A minibinder for type III pantothenate kinase, one mutation at a time

The binder covered a patch of type III pantothenate kinase where a largely nonpolar loop ran alongside strands and helices bearing aromatic, polar and charged side chains.

The target sequence was: MNPILFDLGNTTAKVLDTSTHEIFRFSNDDFEGFLQKHRDRQFFGYATGSTALSLGQNPSVRLLKANDTWPLTSNYKSMATLGMDRWALCNAYFLDGHQSFLLVTMGTCITYNVVREGVFLGGAISPGWEMRYEAMNKMTAALPRVQFSETSGLLGSDTEGSLHAGVDIALLKEMEGMITDYTSTFKLNQVLICGGHSERLPKPLKNYIFAPVNYELHAIRRLYDYYAENGTL

The 86-residue starting binder was: SIFKIDVINDENVEEAEEMLEEVLSPEKLKELFEKFPKLRVMMDIYYFVFKLVSYFRLKGNEEKFEKYQKLYEKVMEVVELLEKLR

Co-folded model of the target and the binder:
């Protein structure tokens, strides 16, 4: 079978056509048009945001849901509100043979996801890189919107330098500390970092495994194969 | 995927390493590039090397982890270049 795999975010969709191996990025409106033009194809994936409900009604679409049968078990108390991206990535990495790990996503938010011996325990959500800069610009009267700097120093000696230190350096310190404390507390033997800002990370964090570009589509493909083998597509 | 192994484990890791060496040989790589788009071939290699990196990190084999981590970084650079040329 040659499904079309999708990760539908709040504003954009990332799509993999497994028959052509092409990857597309759509606005949500353009994705709806794509879906309509390809009604003869099977679509498989997950959605975040308001469009998930309408997709669940389309017979060509198999939407990943919290109440599906999943390889991982969970001690997380609010599975209905757990981001499907966090959950799907963890299950895919588990299916690839990893039972005790920390999975860190770097996107709009940073999420920390603890899996111990095949059980999802939970983790943390903190603001992503861009959200931190945006919040300080939007939520204050005078702080400017600045960009990431590769040359950020620990001590800011002007306003922009202070912002770079408070975002770039402090975020890295947060990640290092959170990874260290989660792995030691829960005896985790793998750390996987997912997301598009890996080039910003210093050498110590680069000793962890960084997921390939578009790893979320790989995860969706892995889950497709899992459900196909189990007859539960 | 051009690789037949989905999950790398203790039973198949030597086979996985041999398969990767064969795919990366100049003769096999040229054959694959003639049959498939270069980006597709390199993405398959990228994901397979990722699985080897993950496996050897899990097993605590630092020598093999470093070997495949270096390859992984080089393959990532090739994938990024190919995506920019599309």
């Amino acid at each position: 079978m040659n499904p079309i795999l999708f990760d539908l975010g709040n504003t954009t969709a990332k799509v993999l056509d497994t028959s052509t191996h092409e990857i597309f990025r759509f606005s949500n409106d353009d994705f709806e048009g794509f879906l309509q033009k390809h009604r003869d194809r099977q679509f498989f994936g997950y959605a975040t945001g308001s469009t998930a409900l309408s997709l669940g009604q389309n017979p060509s679409v198999r939407l990943l849901k919290a109440n599906d049968t999943w390889p991982l078990t969970s001690n997380y108390k609010s599975m209905a509100t757990l981001g499907m991206d966090r959950w799907a990535l963890c299950n895919a990495y588990f299916l690839d043979g990893h039972q005790s790990f920390l999975l860190v996503t770097m996107g709009t938010c940073i999420t920390y996801n603890v899996v111990r011996e095949g059980v999802f325990l939970g983790g943390a959500i903190s603001p992503g890189w861009e959200m931190r800069y945006e919040a300080m610009n939007k939520m204050t009267a005078a702080l400017p919107r600045v960009q990431f700097s590769e040359t950020s120093g620990l001590l800011g000696s002007d306003t922009e330098g202070s912002l770079h230190a408070g975002v770039d350096i402090a975020l890295l310190k947060e990640m290092e500390g959170m990874i260290t404390d989660y792995t030691s507390t829960f005896k985790l033997n793998q750390v996987l970092i997912c997301g598009g800002h890996s080039e910003r990370l210093p050498k110590p964090l680069k000793n962890y495994i960084f997921a390939p570009v578009n790893y979320e589509l790989h995860a969706i493909r892995r889950l497709y194969d899992y459900y196909a083998e189990n007859g539960t597509l | 995927s051009i690789f037949k192994i989905d999950v790398i484990n203790d039973e198949n890791v030597e086979e996985a390493e041999e398969m990767l060496e064969e795919v990366l040989s100049p003769e096999k790589l040229k054959e694959l590039f003639e049959k498939f788009p270069k980006l597709r071939v390199m993405m398959d290699i990228y994901y397979f090397v990722f699985k080897l990196v993950s496996y050897f990190r899990l097993k605590g084999n630092e020598e093999k982890f470093e070997k495949y981590q270096k390859l992984y970084e080089k393959v990532m650079e090739v994938v990024e270049l190919l995506e920019k040329l599309r």

The binder met this surface mainly through its third and fourth helices. Each step made one mutation in the parent, meaning the best design up to that point. All structures and binding outcomes came from computation, and none was measured.

The first step, R86Q, scored above the starting design and was carried forward. At the binder's tail, arginine had only grazed target Glu22, while glutamine brushed both Glu22 and Ile23. Such light contacts did little to explain the gain.

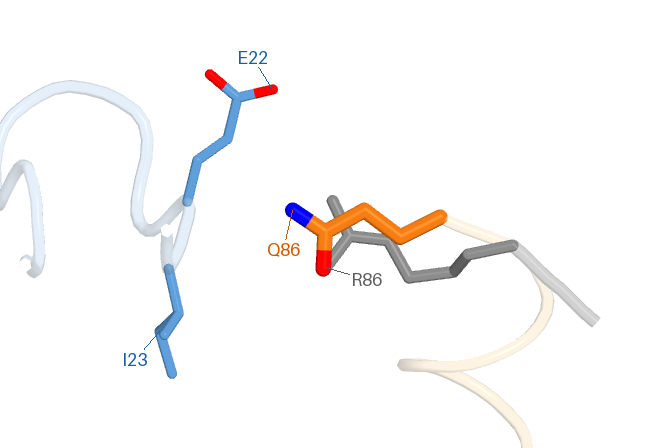
R86Q beside target Glu22 and Ile23, with the old side chain gray, the new one orange and target residues blue. Each close-up shows one of several predicted models, with close polar atoms joined by dashes; some don't hold up in repeat predictions, and the text doesn't count them.

Y72L, in the fourth helix, was predicted to bind far worse than the parent. Tyrosine had hydrogen-bonded to the backbone of target Phe210 and rested against Pro212. Leucine, shorter and without a hydroxyl, kept neither contact.

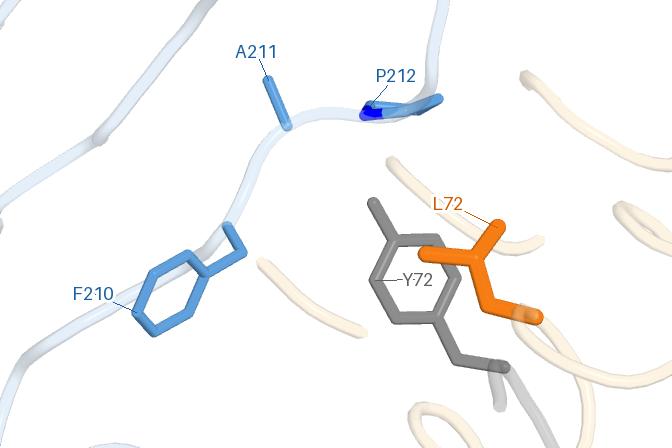
Y72L with target Phe210, Ala211 and Pro212.

Y72W also scored far below the parent, so tyrosine stayed. Tryptophan lay against target Ala211 and Pro212 but made no bond to Phe210. Together, the two replacements suggested that nonpolar bulk was insufficient without a hydroxyl placed to reach that backbone.

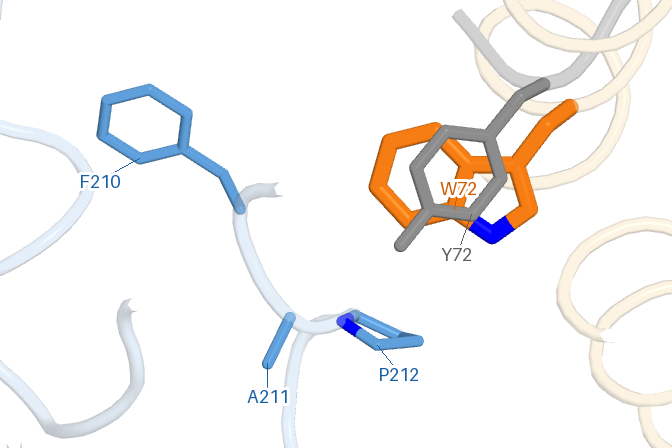
Y72W with target Phe210, Ala211 and Pro212.

V7D, in a loop near the binder's beginning, was expected to hurt greatly and was dropped. Valine had leaned on target Asp96, whereas aspartate set one negative charge near another. Both the lost nonpolar contact and the repulsion may have contributed.

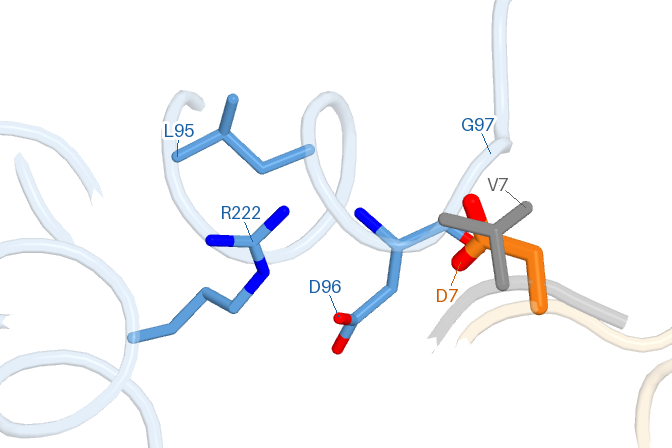
V7D near target Leu95, Asp96, Gly97 and Arg222.

With F65I, in the fourth helix, the design scored below the parent. Phenylalanine had just reached target Ile209, and the smaller isoleucine made no lasting target contact. The ring may have mattered for that touch or for the binder's own packing.

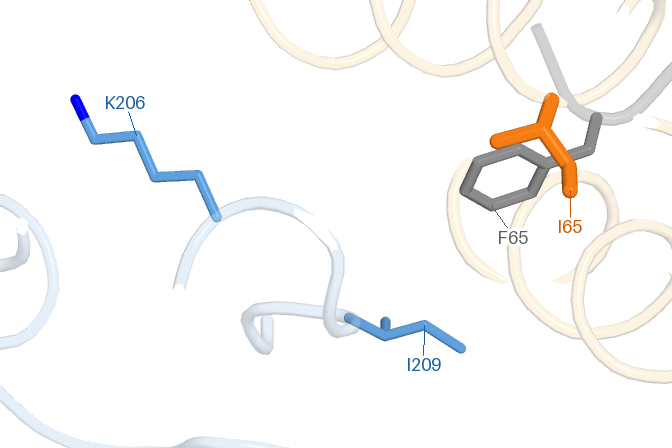
F65I near target Lys206 and Ile209.

S54P, in the third helix, was predicted to bind much worse. Proline touched target His98 and Ile209, but serine's backbone hydrogen bond to Gln190 disappeared, and binder Arg57 lost its contact with target Ile209. Proline fits poorly within helices and probably distorted this one.

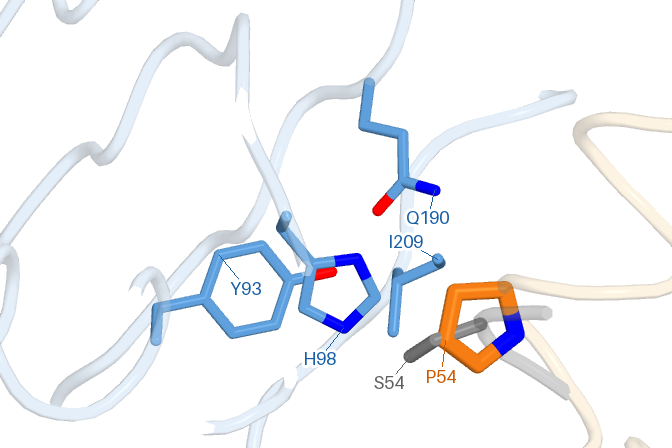
S54P among target Tyr93, His98, Gln190 and Ile209.

S54N scored about level with the parent, which kept its serine. Asparagine preserved the backbone bond to target Gln190, hydrogen-bonded to Tyr93 and nestled against Tyr93, His98 and Ile209. The site evidently had room for it, but the added contacts brought no predicted benefit.

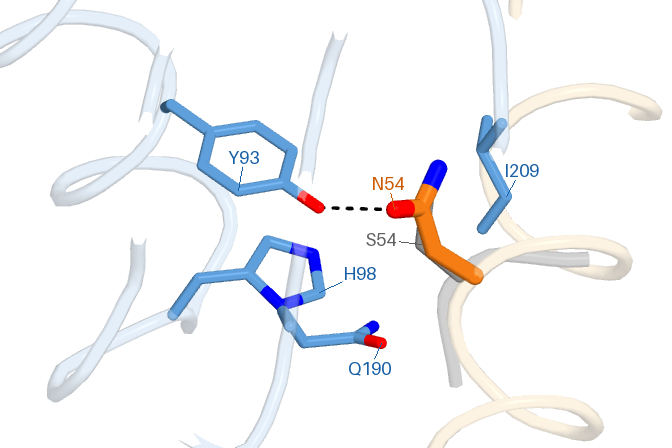
S54N among target Tyr93, His98, Gln190 and Ile209.

Y47F, also in the third helix, was expected to hurt and was set aside. Phenylalanine retained tyrosine's contacts with target Pro212 and His218 and added Tyr215. The missing hydroxyl seemed to matter, although these contacts did not show why.

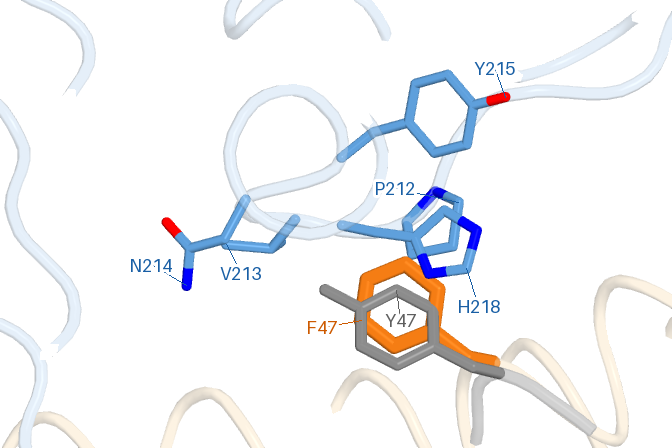
Y47F with target Pro212, Tyr215 and His218.

M76N, in the fourth helix, was predicted to bind better and gave the new parent. Methionine had made no stable target contact, and asparagine only skimmed target Val213. Elsewhere, binder Asp6 and Asp44 gained salt bridges to target Arg222 and Arg221, respectively, and binder Met43 met target His218, while binder Tyr47 left target Pro212. The benefit may therefore have come indirectly, through a shift in how the binder sat.

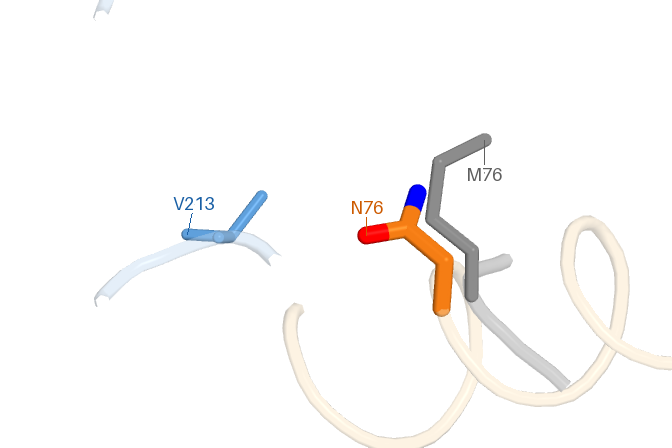
M76N beside target Val213.

R40N, in the third helix, scored far below this parent. Asparagine kept arginine's contact with target His21, added a hydrogen bond to it and removed a positive charge near target Arg221. However, binder Asp6 lost its salt bridge, and binder Met43 came away from target Ile23 and His218. Those losses apparently outweighed the local gains and new contacts from binder Tyr47 and Arg57.

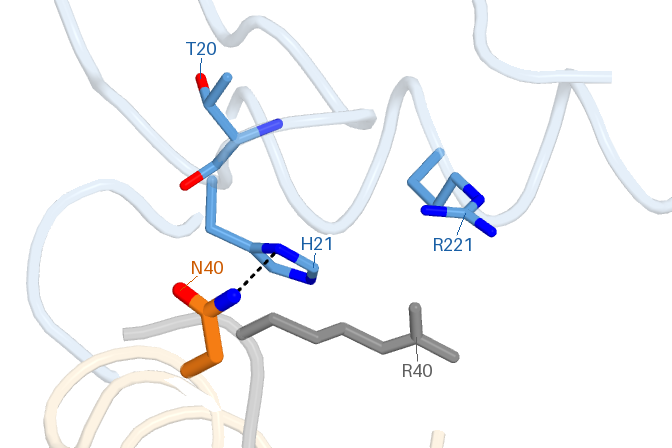
R40N near target Thr20, His21 and Arg221.

V7N was predicted to bind far worse, and valine remained. Like valine, asparagine touched target Asp96, and it added a hydrogen bond to the backbone of Leu95. Since this neutral residue also fared badly, charge alone was unlikely to explain the aspartate result. The position seemed to prefer valine's branched, nonpolar shape.

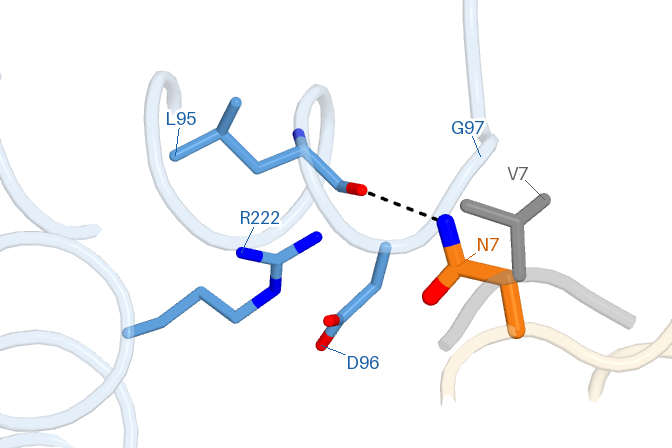
V7N near target Leu95, Asp96, Gly97 and Arg222.

Y46Q, in the third helix, was expected to help and was carried forward. Both side chains rested on target Pro212, but glutamine exchanged tyrosine's hydrogen bond to the Val213 backbone for one to His218. Binder Leu39 also gained contact with target Ile23. A slimmer, more flexible polar side chain may have let the helix settle more comfortably.

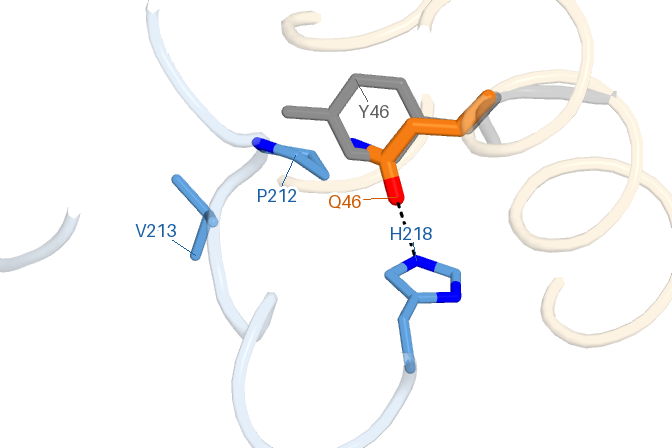
Y46Q with target Pro212, Val213 and His218.

S54N, tried in this newer parent, again left predicted binding about the same and was not kept. Serine by now hydrogen-bonded to target Tyr93 as well as making its backbone bond to Gln190. Asparagine matched both bonds, and its extra packing against Tyr93, His98 and Ile209 made no evident difference.

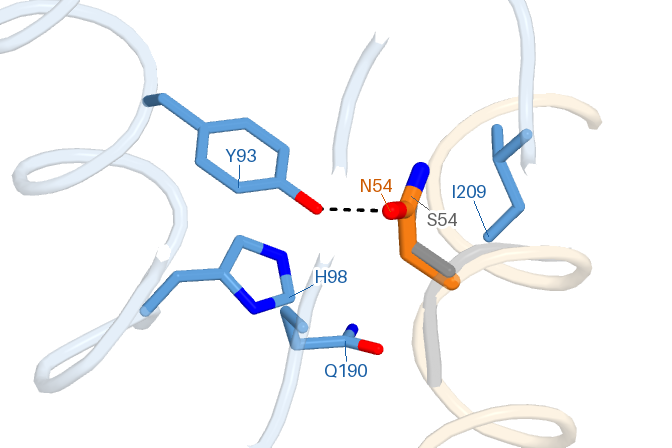
S54N among target Tyr93, His98, Gln190 and Ile209.

L58S, in the third helix, scored on a par with the parent, so leucine stayed. Leucine had lain against target Asn189 and Gln190, which serine scarcely reached. A nonpolar side chain against these polar residues probably contributed little.

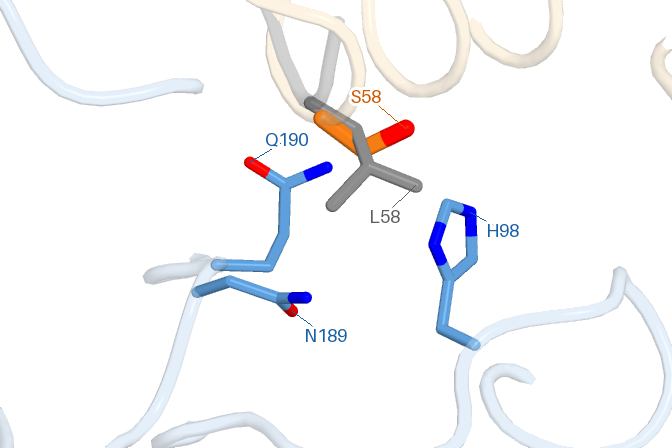
L58S near target His98, Asn189 and Gln190.

E83M, in the fourth helix, was expected neither to help nor to hurt, and the parent stood. Glutamate had touched target Ile23, formed a salt bridge with Arg25 and hydrogen-bonded to Asn214. Methionine simply packed against Ile23 and Asn214. Its packing may have compensated, or competition from water may have made those polar bonds worth little.

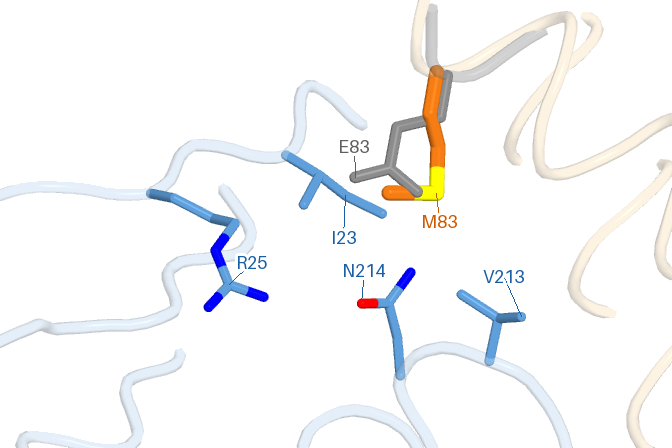
E83M with target Ile23, Arg25, Val213 and Asn214.

The best design overall carried R86Q, M76N and Y46Q. It scored far above the start, and its interface was predicted with confidence.

Its sequence was: SIFKIDVINDENVEEAEEMLEEVLSPEKLKELFEKFPKLRVMMDIQYFVFKLVSYFRLKGNEEKFEKYQKLYEKVNEVVELLEKLQ

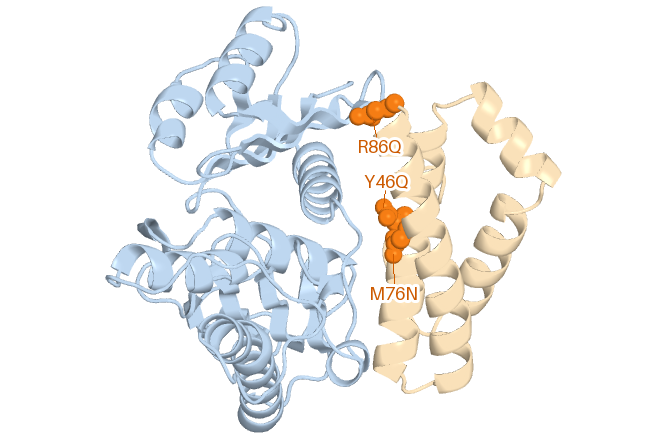
The final complex, with the target pale blue, the binder pale orange and the side chains changed by R86Q, M76N and Y46Q as orange spheres.

For this target, the predictions favored a binder that covered the loop from Ile209 to Val213. Binder Phe50 sat among target Tyr93, Leu192, Ile209, Ala211, Pro212 and Tyr215, although no mutation tested it. Among the binder positions tested, the predictions favored tyrosine at 72 to reach the loop's backbone, nonpolar valine at 7 against target Asp96, and arginine at 40 against target His21. They also preferred phenylalanine at 65 and tyrosine at 47, which hydrogen-bonded to target Asp96 in the final model. Neutral amides suited positions 46, 76 and 86, with binder Gln46 bonding to target His218.

Binder positions 54, 58 and 83 were more forgiving, accepting asparagine, serine and methionine, respectively. The predictions weighed most heavily against proline at 54, leucine or tryptophan at 72, aspartate or asparagine at 7, and asparagine at 40, even where the replacement made new contacts of its own.